# Designing a minibinder for a DUF2220 protein

The target is a DUF2220 domain-containing protein from Caedibacter taeniospiralis.

Target sequence: MPQIKQNLQNVFFTENEINFLCFPRLKHSLVIFGAGYGFENLAQITWLHNVNIYYWGDIDSHGFAILDQLRTKLPQVKSLLMDEKTLLSHKEFWGEEPKPEHRVLSRLTNDELDLYQKLTSNVYGKNVRLEQEKVSYTALIGSIKCNALQFIGVILWS

Starting binder: MKKKYYVYIEIGDFEIEIYAKNKKDLLEEVKKKLKDYLKDNPDIYEAIIDIIKFLKLKDLRIIVR

Backbone model:
């Protein structure tokens, strides 16, 4: 019976303050937002290696570069809403990434790498990007359910 | 002396906001404000302390539950 004890099971890293403030309240979860990238010492936190870790960044070359870098410290990190389905279902919100990254990224899954390569090869158009704050709330809820995460009651937005 | 560090922490309906000039003062204030509140949840207390201690950010925001 897990309802009487709070055990931390999930950690979410988000790169946007709006997504942080609006992030749904999930059982056993910690949501972290910070300006800048100070991930270098995270591997020293032993309990992080025993929890589910999610990263939610922009669907653009820099978002995948950050995901790749985070996995040097925490190899188990899962991306959230950084897939082709999310990109293609939000075409009205596509923008242009101003200075894209072209480095080889070796720590992406096959699907993440395929998307990164399509973005950097302009398959969708020149430097196409989708910023994380433009992703619909419905898509976020769907991704959470697909990962079998549990909400805490009604999500409070106002 | 400039306040270079900021942390915002929300736990359920409880929230704190701390500005400090250095990491040591930031951690002392966080411990002071959270220790009694989280005395029955030591795993959450330790997790927050670890995140602040090892995550090298000047602006850090954390939501629990």

Every structure and effect here is computed, not measured by experiment.

## 1. G12D and I51Y

Is a binder with G12D and I51Y something I'd regret ordering?

Result: Probably; predicted binding gets far worse. In the starting design, our incumbent, G12's backbone hydrogen-bonds to target R25, while I51 packs against target I32 and W47. The variant cannot be placed reliably. Lost glycine flexibility or tyrosine's bulk could be responsible.

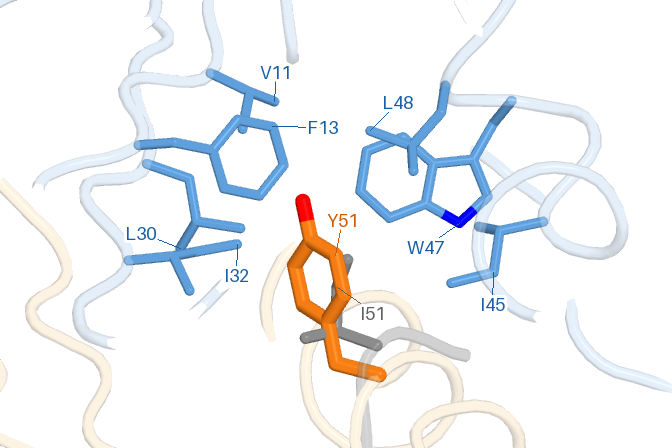
I51Y near target L30, I32 and W47, with the old side chain gray, the new one orange and target residues blue. Each close-up shows one of several predicted models, with close polar atoms joined by dashes; a bond that most other predictions lack is treated as absent in the text.

## 2. L55P and L60Q

Do L55P and L60Q favour binding or disfavour it?

Result: They are predicted to disfavour it. Loop residue L55 rests on target L42, and strand residue L60 grazes target I32 and F33. The variant's binding position is uncertain, but proline may strain the loop, and glutamine may suit nonpolar neighbours poorly.

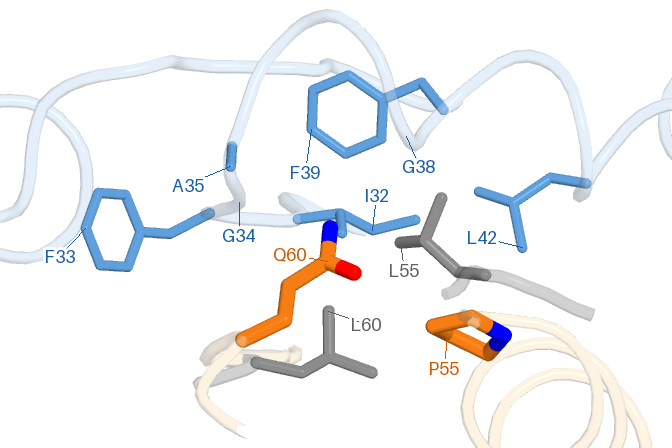
L55P and L60Q with target I32, F33 and L42.

## 3. F54A

How does F54A alter the way the binder recognises the target?

Result: Predicted recognition is essentially unchanged. F54, on the binder's second helix, lies against target N41, Q44 and I45. Alanine retains N41 and I45 and trades Q44 for L42, so the ring seems dispensable. The incumbent stays.

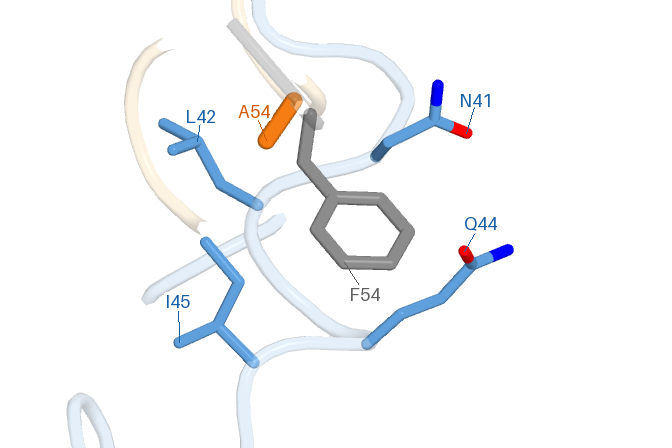
F54A with target N41, L42, Q44 and I45.

## 4. I51L and I62V

If I51L and I62V were adopted, would they be worth keeping?

Result: Not especially; modelled binding barely changes. L51 keeps target I32 and W47 and adds L30, which V62 touches just as I62 does. This greasy patch appears to tolerate similar hydrophobic side chains.

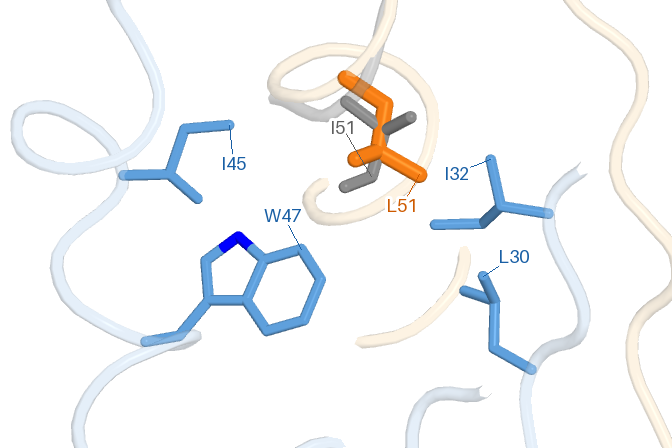
I51L with target L30, I32, I45 and W47.

## 5. D50V and D59Q

Would D50V and D59Q hurt how this binder sticks to the target?

Result: Yes, they are predicted to hurt badly. Helix residue D50 packs against target I45 and W47 and hydrogen-bonds to the latter, which valine's side chain cannot do. D59 makes a backbone bond to target A35. No dependable complex emerges, and either mutation could be the cause.

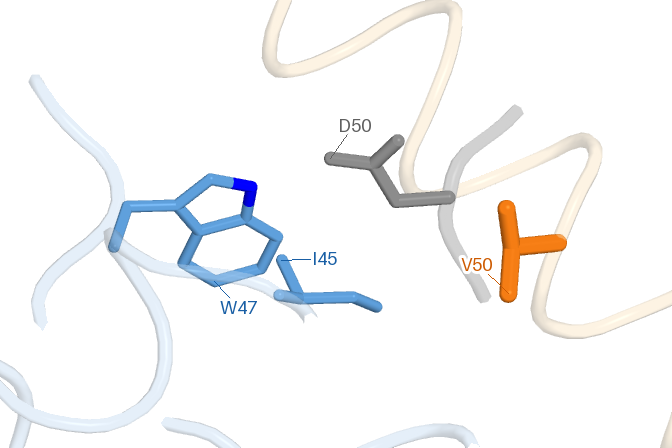
D50V with target I45 and W47.

## 6. R61M and I63L

Would I regret ordering R61M with I63L?

Result: No, predicted binding improves, and this variant becomes the incumbent. On the binder's third strand, R61 salt-bridges to target E17 and packs on target F20 and F33; M61 only brushes E17 and F33. L63 keeps F20 but loses a backbone bond to target V31. Elsewhere, binder I44 reaches target L8, and binder R65 bonds to target F23's backbone. The contacts at the mutated positions do not explain the gain.

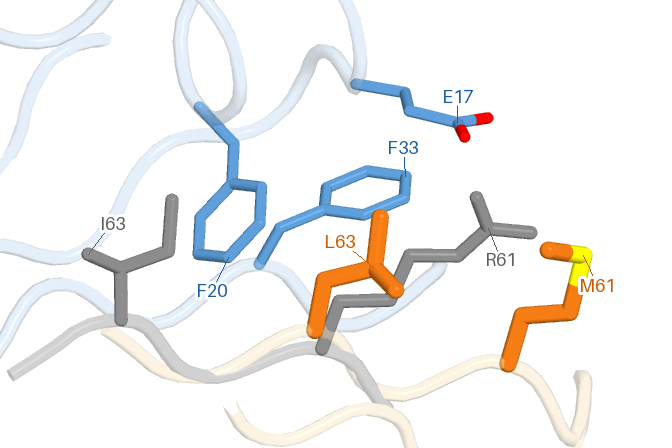
R61M and I63L with target E17, F20 and F33, the old binder laid onto the new pose.

## 7. D59R and L63K

Is binding favoured or disfavoured by D59R and L63K?

Result: Strongly favoured, in the prediction, so both are carried forward. D59 has no stable partner in the incumbent, whereas R59 salt-bridges to target E17. K63 keeps leucine's packing on target F20, restores the backbone pairing with target V31, and hydrogen-bonds to the backbone of target F20, L21 and F23.

Lysine plausibly fits because its carbon chain can lie on the ring while its amine meets carbonyls at a helix end. The two mutations' contributions cannot be separated.

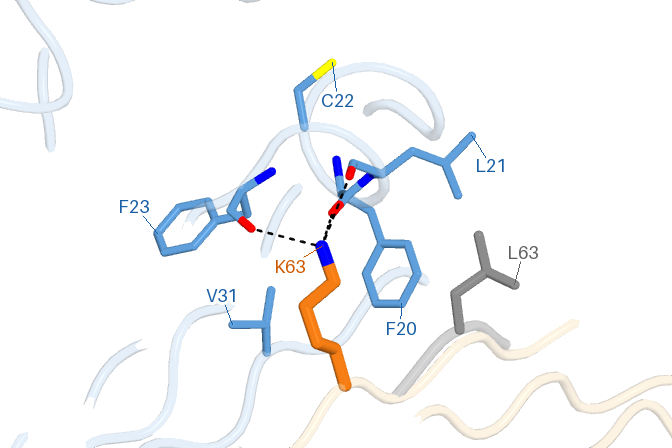
L63K with target F20, L21, F23 and V31, the old binder laid onto the new pose.

## 8. D40E and D50I

How do D40E and D50I change recognition of the target?

Result: Modelled recognition worsens sharply. Binder loop position 40 only skims the target's N-terminal stretch with either residue. I50 keeps target I45 but loses W47, hydrogen bond included. Binder E10, G12 and D13 also lose their bonds to target R25, suggesting a wider disturbance.

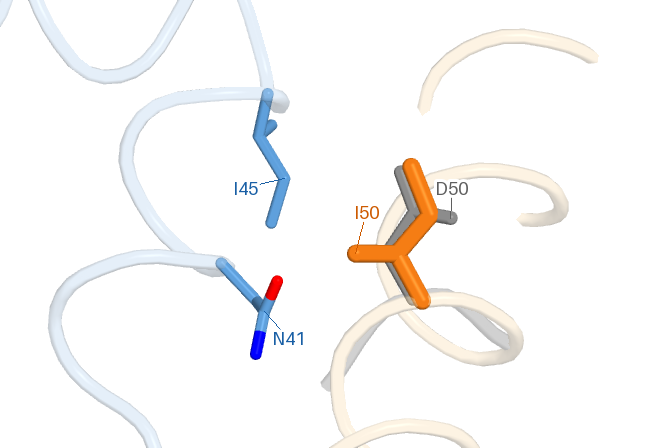
D50I with target N41 and I45, the old binder laid onto the new pose.

## 9. Y8H

Would Y8H be worth keeping for binding purposes?

Result: No, predicted binding declines. Both rings, on the binder's first strand, pack against target F20, but the smaller, more polar histidine probably covers it less well. Binder I44 also loses target Q6.

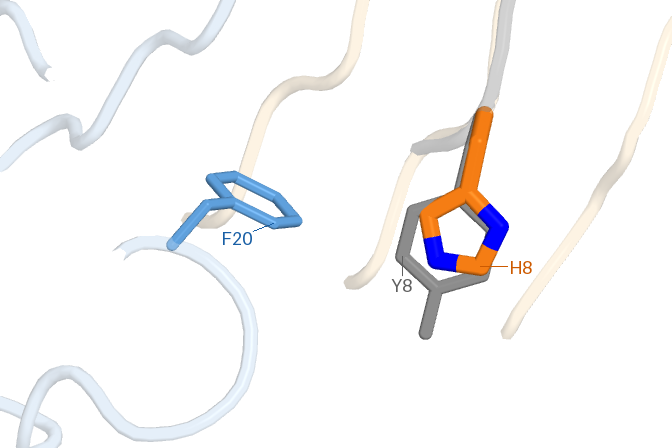
Y8H with target F20.

## 10. A47L and I62T

Would A47L and I62T hurt the binder's grip?

Result: Yes, a large loss is predicted. Helix position 47 still touches target W47, while T62 swaps packing on target L30 for a hydrogen bond to target V31's backbone. The binder shifts, breaking G12's bond to target R25 and K63's to target F23. Crowding by leucine or threonine's polarity might drive this.

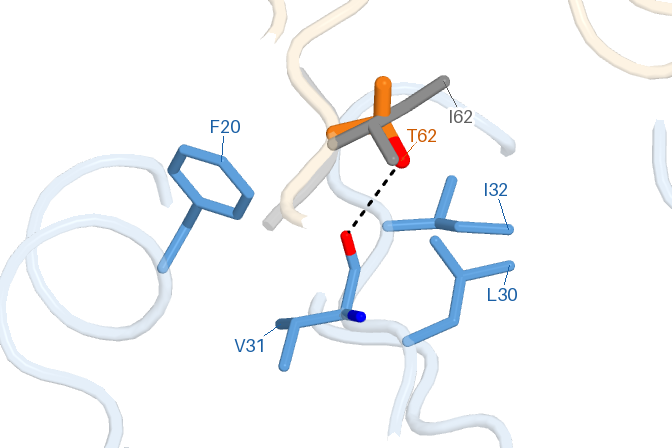
I62T with target F20, L30, V31 and I32.

## 11. F54E and L57I

Are F54E and L57I mutations I'd regret ordering?

Result: Probably; computed binding gets worse. E54 keeps target I45 but loses target N41 and Q44. Loop residue I57 stays on target G34, exchanging G38 for A35. Since alanine is tolerated at 54, charge is a likelier problem than the missing ring, though L57I may contribute.

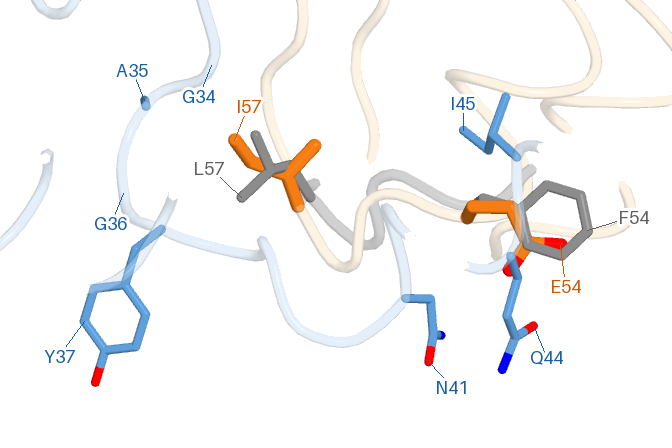
F54E and L57I with target G34, A35, N41, Q44 and I45.

## 12. D50S

Does D50S favour binding or disfavour it?

Result: It disfavours predicted binding. Serine still hydrogen-bonds to target W47 but no longer packs against it or target I45. The bond alone seems insufficient: aspartate offers both reach and an acceptor, which serine, valine and isoleucine each fail to combine.

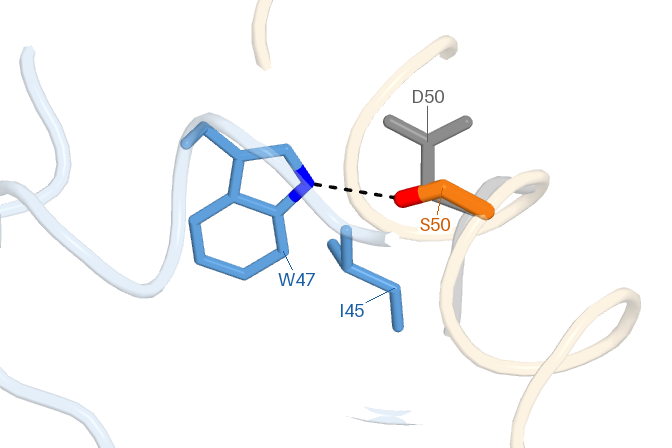
D50S with target I45 and W47.

## 13. N41D

How does the binder's N41D mutation alter recognition?

Result: Predicted recognition improves, giving a new incumbent. This loop residue goes from brushing target I4 and Q6 to brushing target N7, and some contacts elsewhere disappear. Such faint contacts do not explain the gain; attraction to the nearby target K5 is one possibility.

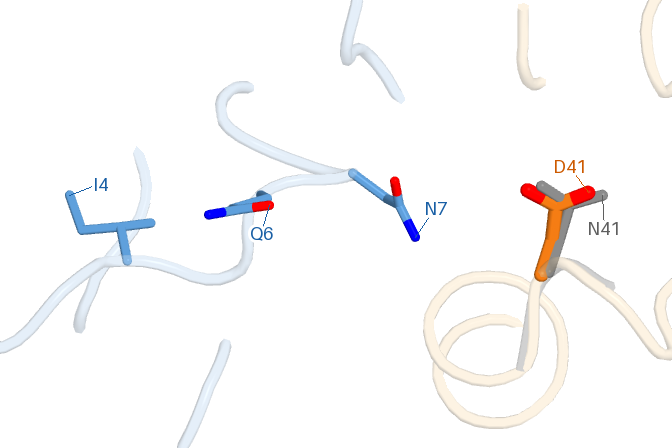
N41D with target I4, Q6 and N7.

## 14. M61W and R65K

If M61W and R65K were adopted, would they earn their place?

Result: No, modelled binding declines. In the incumbent, M61 now nestles against target E17, F20, L21 and F33. Tryptophan keeps only F20 and F33, and binder R59 loses its bridge to E17, perhaps through crowding. K65 replaces arginine's glancing contacts with a backbone bond to target S29.

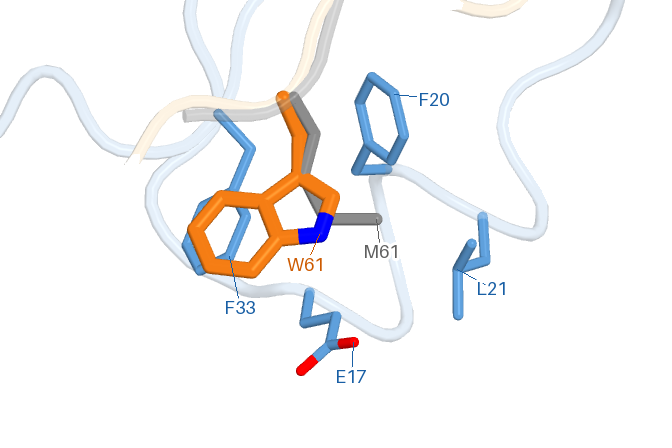
M61W with target E17, F20, L21 and F33.

## 15. D41A and L60Q

Would D41A and L60Q hurt how the binder sticks?

Result: Yes, predicted binding falls steeply. A41 loses the light touch on target N7, and Q60 grazes target F33 but no longer I32. These small changes hardly explain the drop. Still, D41A removes a helpful aspartate, and both variants containing L60Q fare poorly.

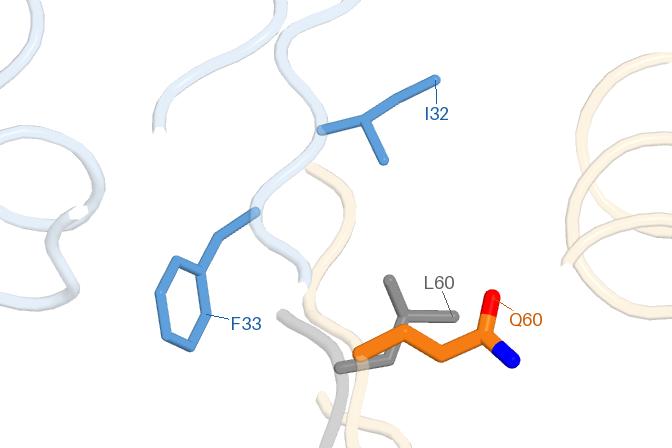
L60Q with target I32 and F33.

## 16. D41K and R59V

Would I regret ordering D41K with R59V?

Result: Probably; binding is expected to weaken. K41 reverses the aspartate's charge and finds no lasting partner. V59 makes a backbone bond to target A35 but forfeits the salt bridge to target E17. Either charge change could matter.

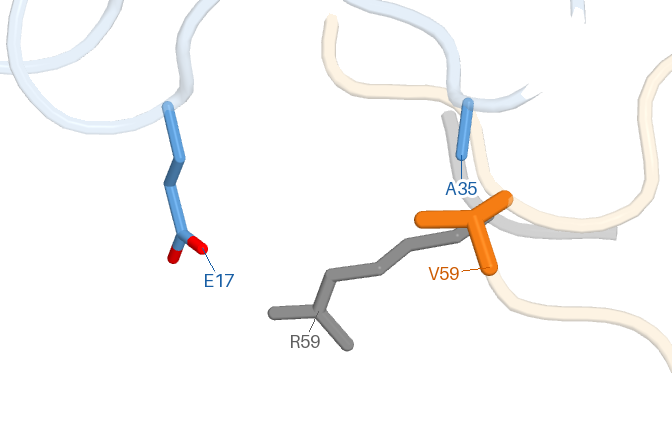
R59V with target E17 and A35.

## 17. D43K

Does D43K favour binding or disfavour it?

Result: Neither, the prediction suggests. D43, on the second helix, rests against target K5, while lysine makes no persistent contact. That interaction apparently contributes little, and the incumbent stays.

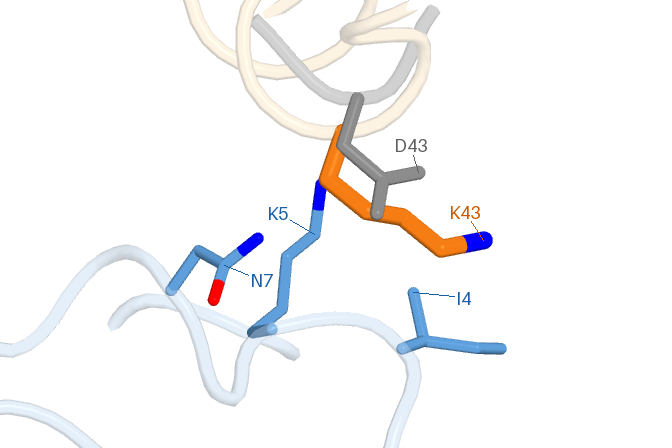
D43K with target I4, K5 and N7.

## 18. L57S and I62L

What do L57S and I62L do to recognition?

Result: Computed recognition improves, and both join the incumbent. L57 packs on target G34 and A35, whereas S57 hydrogen-bonds to their backbone; a small polar residue plausibly suits this exposed, glycine-rich loop. Position 62 moves from target L30 to I32, while binder I51 picks up L30 and binder L60 meets G34. Neither mutation can take sole credit.

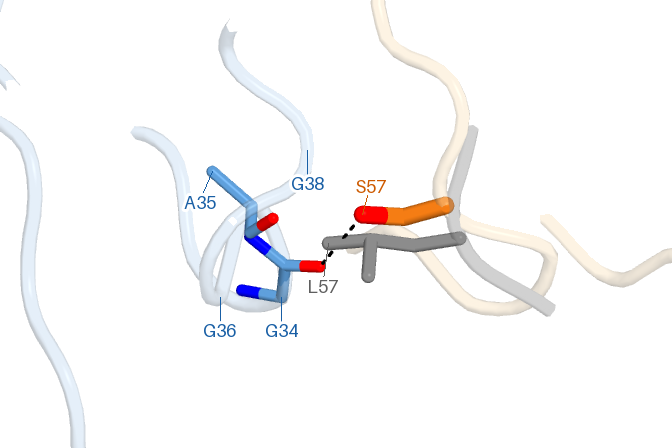
L57S with target G34, A35, G36 and G38.

## 19. E10T and F54L

Would E10T and F54L be worth keeping?

Result: Not especially; predicted binding barely changes. On the first strand, T10 replaces a salt bridge to target R25 with a hydrogen bond and packing, and binder D13's bridge to R25 disappears. L54 retains the ring's partners and adds a backbone bond to target N41. Gains and losses may cancel, and the incumbent stays.

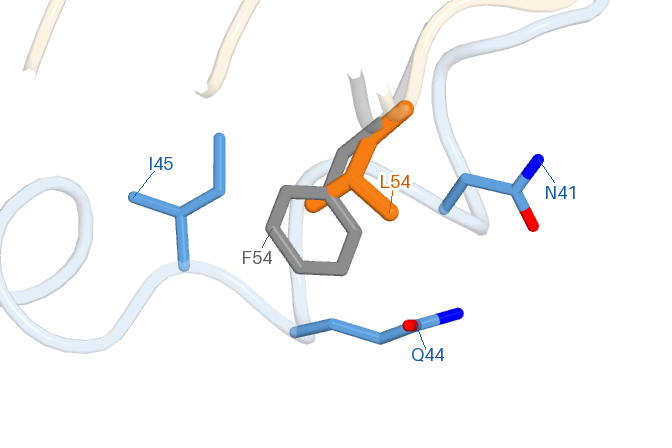
F54L with target N41, Q44 and I45.

## What the target wants

The best design is variant 18: MKKKYYVYIEIGDFEIEIYAKNKKDLLEEVKKKLKDYLKDDPDIYEAIIDIIKFLKSKRLMLKVR

Relative to the start, it carries N41D, L57S, D59R, R61M, I62L and I63K. It is predicted to bind far better, with a confidently modelled interface.

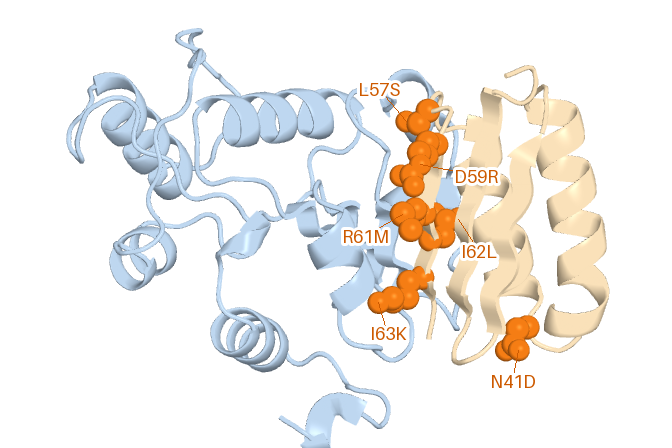
The final complex, target pale blue and binder pale orange, with side chains that differ from the start as orange spheres.

The predictions favour a binder strand paired with target V31 and F33. Along it, they favour arginine at 59 for target E17, flexible methionine at 61, hydrophobic residues at 60 and 62, and lysine at 63 to reach the backbone around target F20. Serine at 57 suits the adjoining target loop. These preferences mostly come from paired mutations.

On the binder's helix, the models favour aspartate at 50 for target I45 and W47, beside a hydrophobic residue at 51. Single mutations also support tyrosine at 8 against target F20 and aspartate at 41. Binder E10, G12 and D13 hold target R25, although positions 10, 43 and 54 tolerate some change.

The predictions argue against shortening D50 or making it hydrophobic, and against histidine at 8. With less certainty, they discourage polar residues at 60 and 62, extra bulk at 47, 51 or 61, glutamate at 54, proline at 55, and replacing G12.